The target here is a DUF4258 domain-containing protein from Hyphomicrobiales, and the binder is an antibody Fv, so there is a heavy chain and a light chain to keep track of. Everything below about poses and binding comes from computer predictions; none of it was measured at the bench. Residues are numbered straight along each chain as shown, not by an antibody scheme.

Target sequence: MSNILRRVQTLVRSGDYIVSRHGFRELAADDIVAEEALGGIEAAFVVEEYLESRKEPSVLVLQYDRGGRPIHVMWGVPRNAGRPAILVTAYRPAPERWSNDFKRRLK

Starting design: VH: DVQLKQSGPGLVQPSQSLSITCTVSGFSLTDDDVHWVRQSPGKGLEWLGVIHSSGRTFYNAAFISRLTISKDNSKSQVFFKMNSLQANDTGIYYCGRESISTSHDYWGQGTSVTVSS VL: DIQMTQTTSSLSASLGDRVTISCRASQDFSGWLNWYQQKPDGTVKLLIYYTKYLYSGVPSRFSGSGSGTDYSLTISNLEQEDIATYFCQQYTINSDTFGGGTKLEIK

Predicted structure:
């Protein structure tokens, strides 16, 4: 299991999370219900990790909504404070940019 | 070293357009969002709009009819254009990078704008 | 439209004092609240995000609290460099609204 995913899951369980304004806008743009983006974290599959960037550590995960449709969710964790977990963005992955299972970036 | 440097005219005639260029360094416009805020004598700070890293824009409803935000990723420039300025549009206009908490963690130096009657 | 009120426009305090700056919303909001410092030269810095989280590099003498419609910024052990105007800001998916500011003076 990914260490950053485990950290995010722990923080979300304890209610120590926020949704970024960028994330709110992207959720609305793709008609993703915030509860579905939050609720799927326990069964989430790690798609990519971004641990070495100048940005805060983050993980892109694959989840499914209640209708079985795929959702990508990006979670970040502040490097120094280790809290809160931050829902940075969420979107419905485009079939032309992702593998059929939505676990790998094409090209 | 994140920096946002602003340029543009300081004096504008009524009903004319304001154009400000925000040139960024220390981050990429393909990675981060840029917000615009103004500070006026009577109204204080007002959020005007944002351009996301994807190029998607969102505007304060009060300004949407006369405000356009655009960018050129290769030049690291964000463009602000507001039409039909009036005296109550006098103020200091800022660009800023969005933090992970959805606020401006780095601000430009500001562009002082006076709309003379 | 949510309005943010900082009823105290100017506040005077002595070095070493504990200072509290208040911010009130016109209604409860599901969004987020930030605190900013604007120095006399016009530079603006983020201090506190999401009511209570200290932004990276901000001295620990700054803290934030509140819920519902009532929010506050506290500066413990006031220093000369804290001469500034302090703004609260609420944000939601579709809007940002700033308080009118509280100018802090030392003496």
């Amino acid at each position: 299991m990914s260490n950053i995913l485990r950290r995010v899951q722990t923080l979300v369980r304890s209610g120590d999370y926020i949704v970024s304004r960028h994330g709110f806008r992207e959720l609305a743009a793709d008609d993703i219900v915030a509860e579905e983006a939050l609720g799927g974290i326990e069964a989430a599959f790690v798609v990519e990790e971004y641990l070495e960037s100048r940005k805060e550590p983050s993980v892109l995960v694959l989840q499914y909504d209640r209708g079985g449709r795929p959702i990508h969710v990006m979670w970040g964790v502040p490097r120094n404070a280790g809290r809160p977990a931050i829902l940075v963005t969420a979107y419905r992955p485009a079939p032309e940019r992702w593998s059929n299972d939505f676990k790998r970036r094409l090209k | 070293d994140v920096q946002l440097k602003q340029s543009g005219p300081g004096l504008v005639q009524p009903s004319q357009s304001l154009s400000i260029t925000c040139t960024v360094s220390g981050f990429s416009l393909t990675d981060d969002d840029v917000h615009w805020v103004r500070q006026s004598p009577g109204k204080g700070l007002e959020w005007l709009g944002v351009i996301h890293s994807s190029g998607r824009t969102f505007y304060n409803a009060a300004f949407i009819s006369r405000l356009t935000i655009s960018k050129d990723n290769s030049k690291s420039q964000v463009f602000f254009k507001m039409n039909s300025l009036q005296a109550n549009d006098t103020g200091i206009y800022y660009c800023g990078r969005e933090s992970i908490s959805t606020s401006h963690d780095y601000w430009g130096q500001g562009t002082s704008v006076t709309v003379s009657s | 439209d949510i309005q943010m009120t900082q009823t105290t426009s100017s506040l005077s305090a002595s070095l070493g004092d504990r200072v509290t700056i208040s911010c009130r919303a016109s209604q409860d909001f599901s969004g987020w609240l930030n605190w900013y410092q604007q120095k006399p030269d016009g530079t603006v810095k983020l201090l506190i995000y999401y009511t209570k989280y200290l932004y990276s590099g901000v001295p620990s003498r700054f803290s934030g609290s509140g819920s519902g419609t009532d929010y506050s910024l506290t500066i413990s052990n006031l220093e000369q460099e804290d001469i500034a105007t302090y703004f609260c800001q609420q944000y939601t998916i579709n809007s940002d609204t700033f308080g009118g500011g509280t100018k802090l003076e030392i003496k």

The starting Fv sat over the target's helix at R21, H22, F24 and R25, with the neighbouring strand residues I18 and V19 and the loop residues D16, K55, R83 and P84 around it. Much of that patch is basic, and the binder met it with acids: heavy-chain D31 lay at K55, heavy-chain D33 hydrogen-bonded H22, and light-chain D96 formed a salt bridge with R21. Heavy-chain R56 paired with the target's E26. On the greasier side, light-chain W32 packed on V19 and F24, light-chain I93 on F24, and light-chain Y49 and Y50 on I18. Light-chain Y53 hydrogen-bonded D16.

Each design below was made from the running best at that point.

**Design 1: heavy-chain D31→H and T102→Q**

Once D31→H and T102→Q were made together, the predicted interaction with the target was undermined, so the starting design stayed the running best. D31 had packed on K55 and hydrogen-bonded it through its backbone; H31 hardly made contact there. Q102 did gain something, packing on S20 and bonding the backbone of R21, where T102 had no steady contact. A likely reason for the net loss is that an acid suits a lysine better than histidine does, though the pair was never split.

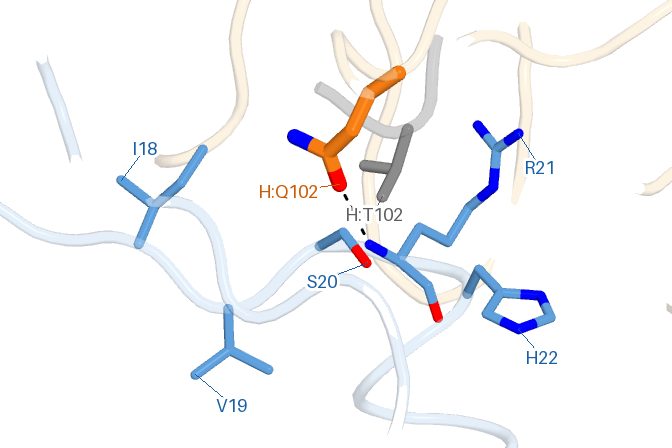
Close-up of heavy-chain T102→Q, with the old side chain in gray, the new one in orange and the target's I18, V19, S20, R21 and H22 in blue. These views use one predicted model apiece and draw its polar contacts as dashes; the text counts only contacts that most of the models share.

**Design 2: heavy-chain D33→T and light-chain D96→Y**

The D33→T, D96→Y variant was set against the running best, and its predicted binding was far inferior; neither swap was kept. D33 had packed on and hydrogen-bonded the target's H22, while D96 held a salt bridge with R21. The model did not settle on a trustworthy pose for the variant, so its new contacts can't be read. Both swaps removed a negative charge from a basic patch, which probably hurt, but the share of each is unknown.

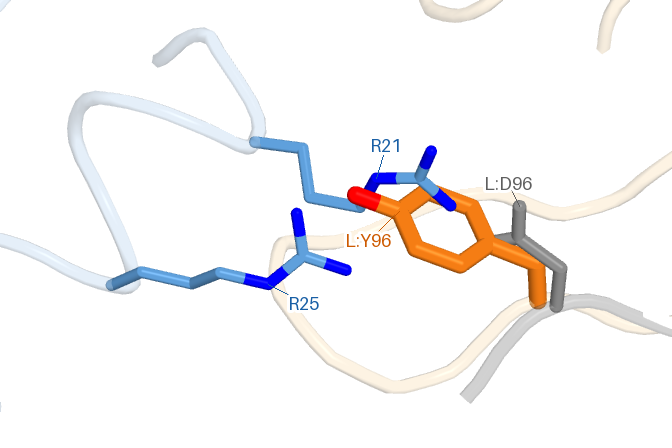
Close-up of light-chain D96→Y, the variant laid onto the earlier design's pose, with the target's R21 and R25.

**Design 3: heavy-chain R56→W and T102→Q**

Binder with R56→W and T102→Q: a much weaker predicted hit than the running best, which was left unchanged. R56 had formed a salt bridge with the target's E26 and packed on E26 and A29. Tryptophan is large but uncharged, so losing that pairing may explain part of the drop. No reliable pose came out for this one either, and T102→Q was along for the ride again, so the blame can't be assigned.

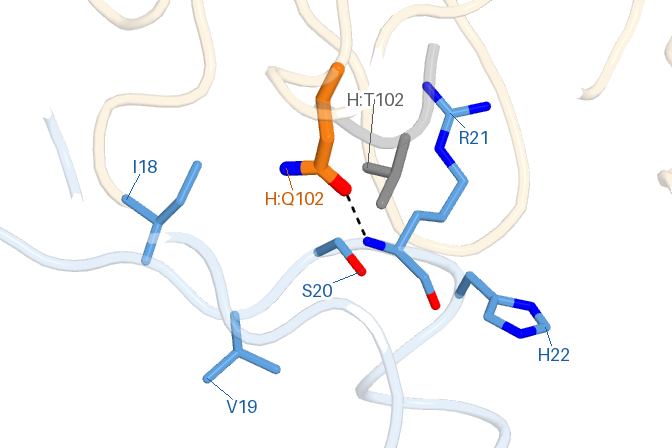
Close-up of heavy-chain T102→Q, with the target's I18, V19, S20, R21 and H22.

**Design 4: light-chain T92→S**

For this binder, T92→S was predicted to help binding, and S92 was carried forward into a new running best. The contacts don't say why. T92 had no steady contact with the target, S92 only grazed F24, and light-chain Y49 lost its packing on I18. The swap trims one methyl group from a loop at the interface, and that's about all that can be said safely.

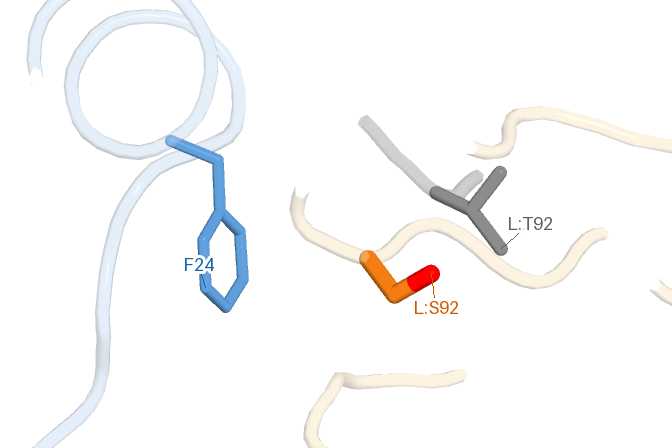
Close-up of light-chain T92→S, with the target's F24.

**Design 5: heavy-chain R56→I**

It was R56→I, alone this time, whose consequences were predicted next: binding worsened, and R56 stayed. In the running best, R56 made salt bridges with the target's E26 and D30. I56 had no steady contact, the pose shifted, and heavy-chain F58 lost its packing on R25 and A29. Light-chain Y49 and S92 picked up contacts with I18 and R21, evidently not enough to compensate. The simplest reading is that a greasy side chain can't replace a positive charge facing two acids.

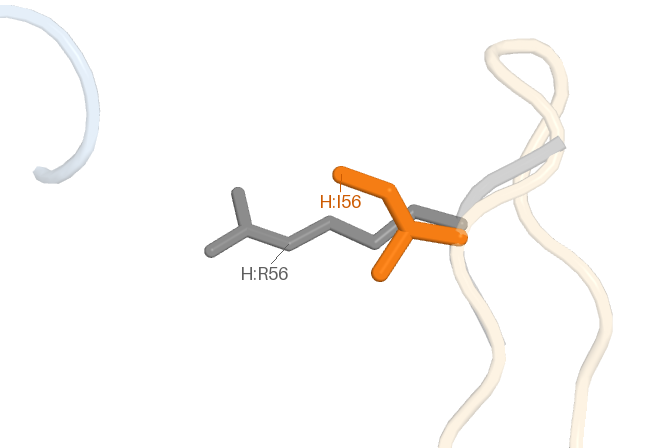
Close-up of heavy-chain R56→I, the old binder laid onto the new pose, with no target residue close enough to be drawn.

**Design 6: light-chain Y91→W**

Once Y91→W was made, the predicted interaction with the target was undermined, and Y91 was retained. The tyrosine's side chain had hydrogen-bonded the backbone of V19 while packing on S20, R21 and F24. W91 kept all of that packing but lost the bond. Other residues gained contacts, including light-chain W32 to the backbone of V19, yet the prediction still fell. Tyrosine's hydroxyl probably mattered here as well as its ring.

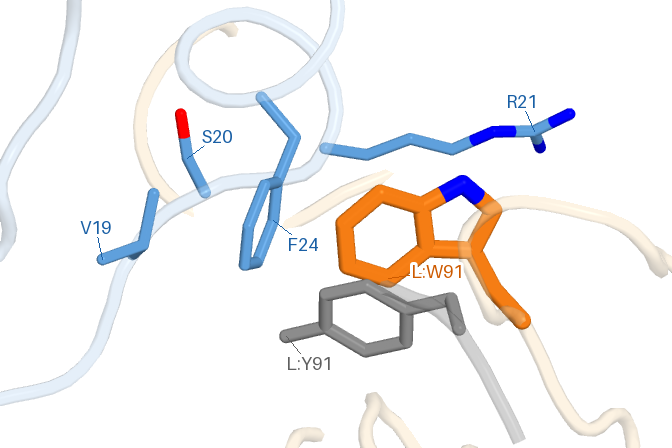
Close-up of light-chain Y91→W, with the target's V19, S20, R21 and F24.

**Design 7: heavy-chain F58→Q**

The F58→Q variant was set against the running best, and its predicted binding was far inferior, so F58 stayed. F58 had packed on the target's R25 and A29; Q58 merely brushed R25. The neighbours suffered too: heavy-chain V50 came off R25, and H52 lost its contacts with H22 and R25. Glutamine is polar and has no ring, so it likely made a poor substitute for a broad aromatic face.

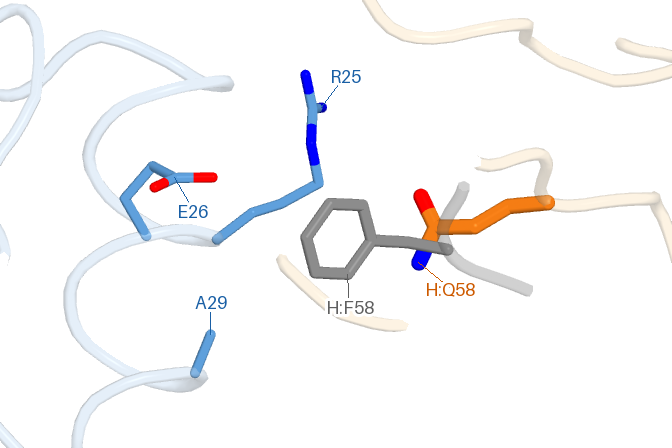
Close-up of heavy-chain F58→Q, with the target's R25, E26 and A29.

**Design 8: heavy-chain H35→L**

Binder with H35→L: a far weaker predicted hit than the running best, and H35 was kept. That is a big effect for a residue that only just reached the target's R21 and R25. The model gave no dependable pose for L35, so the contacts can't explain the drop. Swapping a polar ring for a greasy chain may have disturbed the binder itself, but that is a guess.

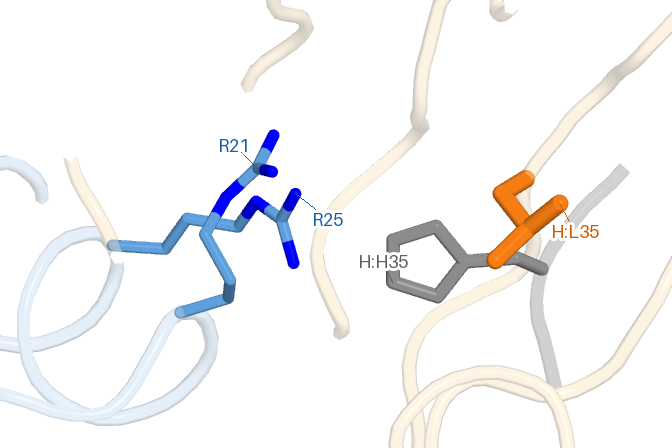
Close-up of heavy-chain H35→L, with the target's R21 and R25.

**Design 9: heavy-chain I100→R**

For this binder, I100→R was predicted to help binding, and R100 joined S92 in the new running best. I100 had packed on the target's V88. R100 packed on H22 instead, with its backbone hydrogen-bonded to S20. The whole pose shifted: heavy-chain D33 gave up H22 for a salt bridge with R25, D31 came off K55, and light-chain W32 packed on R21. The gain may owe more to this new arrangement, with its extra charge pairing, than to R100's own contacts.

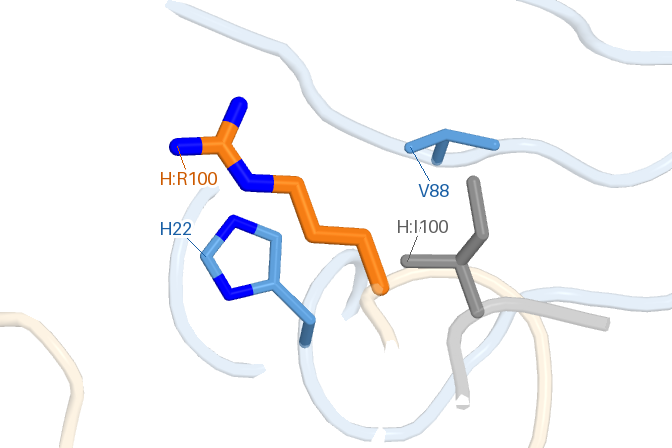
Close-up of heavy-chain I100→R, with the target's H22 and V88.

**Design 10: light-chain I93→H**

It was I93→H whose consequences were predicted here: binding worsened, and I93 remained. The isoleucine had packed on F24 and R25, with its backbone hydrogen-bonded to R25. H93 held no steady contact, and the pose moved again. Heavy-chain D33 swapped its salt bridge with R25 for a hydrogen bond to H22, and light-chain S92 lost its backbone bond to R21. Histidine is more polar than isoleucine, so it was probably a worse partner for the ring of F24.

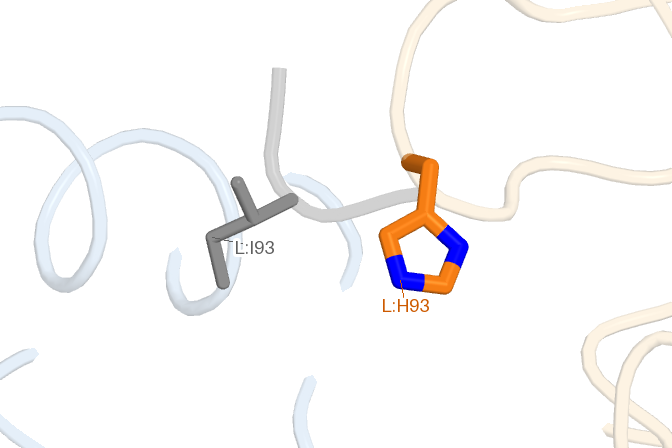
Close-up of light-chain I93→H, the old binder laid onto the new pose, with no target residue close enough to be drawn.

**Design 11: heavy-chain H52→N and light-chain Y53→F**

Once H52→N and Y53→F were made, the predicted interaction with the target was badly undermined; both original residues stayed. N52 looked busy enough, packing on H22 and hydrogen-bonding E26, where H52 had packed on R25. Y53 had hydrogen-bonded D16 and packed on I18, R83 and P84, whereas F53 kept only P84. Phenylalanine lacks the hydroxyl needed for that bond, a plausible part of the loss, but the swaps came as a pair and the pose shifted.

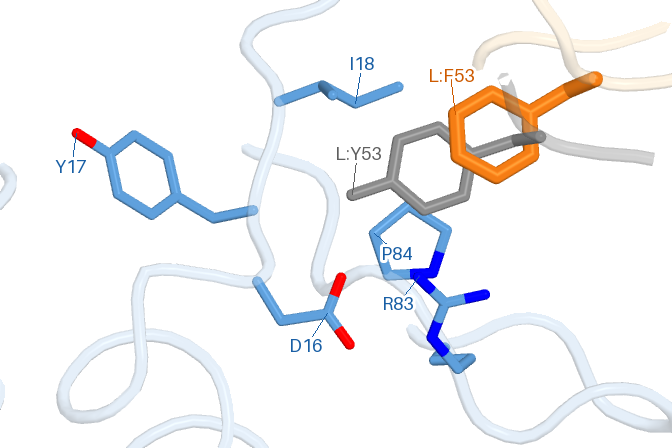
Close-up of light-chain Y53→F, with the target's D16, Y17, I18, R83 and P84.

**Design 12: light-chain S95→Y**

The S95→Y variant was set against the running best, and its predicted binding was indistinguishable; S95 stayed in place. Before and after, the contact was the same: a hydrogen bond from residue 95's backbone to the target's R21. Since the backbone did the work, the much larger side chain apparently made little difference.

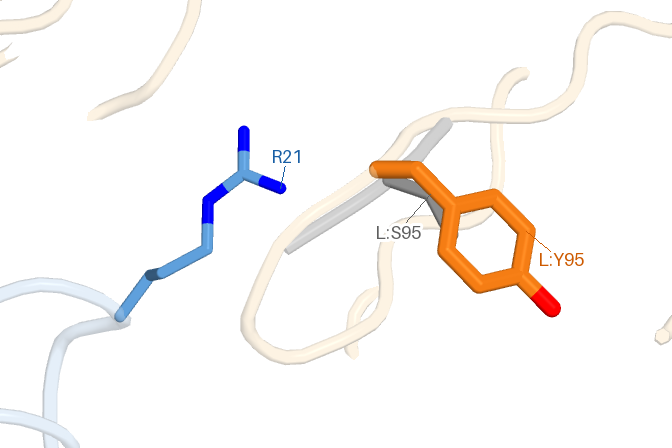
Close-up of light-chain S95→Y, with the target's R21.

**Design 13: light-chain Y91→N and N94→Y**

Binder with Y91→N and N94→Y: a far weaker predicted hit than the running best, so neither was adopted. N91 still packed on R21, as Y91 had, and Y94 made no steady contact where N94 had only touched R21 and R25. The visible damage was next door, where light-chain W32 lost its packing on R21 and F24. Losing the aromatic ring at 91 may have contributed, though the two swaps weren't separated.

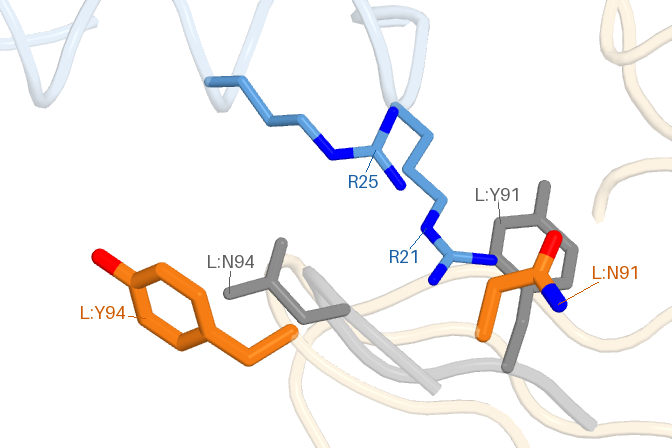
Close-up of light-chain Y91→N and N94→Y, with the target's R21 and R25.

**Design 14: heavy-chain R100→P**

For this binder, R100→P was predicted to hinder binding severely, and R100 was kept. You wouldn't guess it from the contacts: P100 kept the backbone hydrogen bond to S20 and the packing on H22, and added V88. Proline stiffens the backbone, which may not suit this loop, but the contact list doesn't show that.

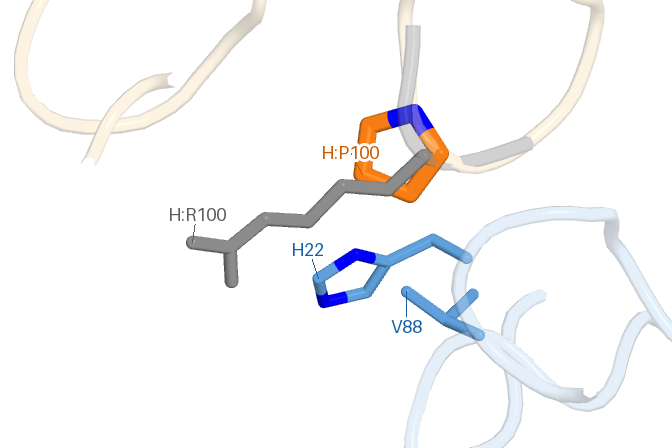
Close-up of heavy-chain R100→P, with the target's H22 and V88.

**Design 15: heavy-chain S101→R and light-chain D96→K**

It was S101→R with D96→K whose consequences were predicted next: binding worsened dramatically, and both were dropped. S101 had lightly touched S20, I86 and V88, while D96 held its salt bridge with R21. No firm pose emerged for the variant. D96→K puts a positive charge where an acid had faced an arginine, so repulsion is a reasonable suspect, with S101→R's share unknown.

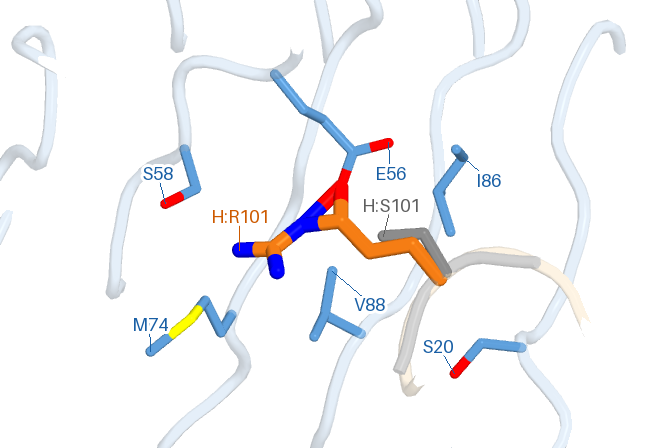
Close-up of heavy-chain S101→R, with the target's S20, E56, S58, M74, I86 and V88.

**Design 16: heavy-chain R56→K and light-chain W32→M**

Once R56→K and W32→M were made, the predicted interaction with the target was strengthened, and both went into the new running best. The contacts barely changed. Since the shift that came with R100, R56 had touched nothing steadily, and neither did K56. M32 packed on R21 and F24 just as W32 had. Methionine is greasy and flexible, so it can plausibly fill that spot, but which swap brought the gain is unresolved.

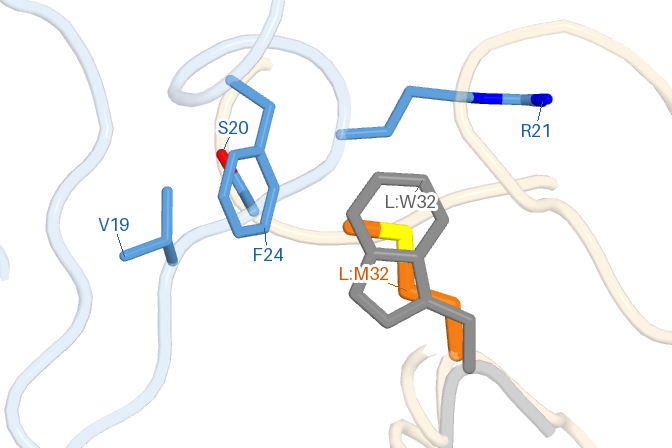
Close-up of light-chain W32→M, with the target's V19, S20, R21 and F24.

**Design 17: light-chain Y50→F**

The Y50→F variant was set against the running best, and its predicted binding was indistinguishable; Y50 stayed. Y50 packed on the target's I18, and so did F50. The swap removes only the hydroxyl, which therefore seems to count for little at this position.

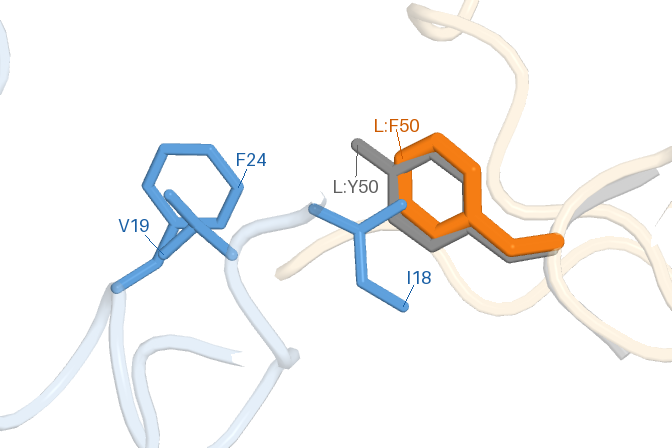
Close-up of light-chain Y50→F, with the target's I18, V19 and F24.

**Design 18: light-chain Y50→L**

Binder with Y50→L: a far weaker predicted hit than the running best, and Y50 was kept. Y50 had packed on I18, but L50 came without a pose worth trusting. Phenylalanine was tolerated here and leucine wasn't, so the flat aromatic ring is probably what this position needs, not just greasiness.

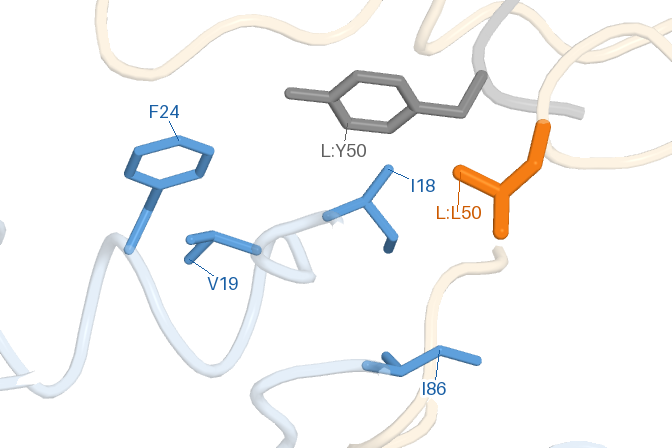
Close-up of light-chain Y50→L, with the target's I18, V19, F24 and I86.

The overall best was therefore the design carrying light-chain T92→S and W32→M with heavy-chain I100→R and R56→K, predicted to bind far better than the start.

Final design: VH: DVQLKQSGPGLVQPSQSLSITCTVSGFSLTDDDVHWVRQSPGKGLEWLGVIHSSGKTFYNAAFISRLTISKDNSKSQVFFKMNSLQANDTGIYYCGRESRSTSHDYWGQGTSVTVSS VL: DIQMTQTTSSLSASLGDRVTISCRASQDFSGMLNWYQQKPDGTVKLLIYYTKYLYSGVPSRFSGSGSGTDYSLTISNLEQEDIATYFCQQYSINSDTFGGGTKLEIK

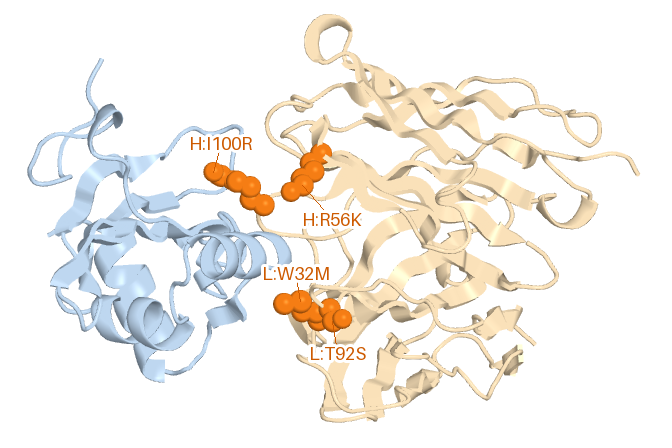
The whole final complex, with the target in pale blue, the binder in pale orange and the side chains that differ from the start as orange spheres.

**What this target wants from a binder**

The predictions favored acids facing the basic patch. In the final model, light-chain D96 and heavy-chain E98 both formed salt bridges with R21, and heavy-chain D31 formed one with K55. Both designs that replaced D96 did far worse, though always with a second swap. Keep D96, and treat D31 and D33 as probable keepers.

On the light chain, position 50 wanted an aromatic ring over I18, with or without a hydroxyl. Position 91 favored tyrosine over tryptophan, and probably over asparagine. Y53 looked worth keeping for D16. Position 93 favored a greasy side chain over histidine, and position 32 accepted methionine against R21 and F24. Position 95 tolerated a large change because its backbone made the contact.

On the heavy chain, position 100 favored arginine over isoleucine and, by a wide margin, over proline. F58 and H35 were costly to replace, although both were tested before the pose shifted. Position 56 did poorly as isoleucine in that earlier pose; lysine was accepted later, alongside another swap.

What to avoid: removing or reversing negative charge near R21, trading the ring at light-chain 50 for an aliphatic chain, and putting proline at heavy-chain 100. And don't judge a swap by its contacts alone, because several large predicted changes left them almost untouched.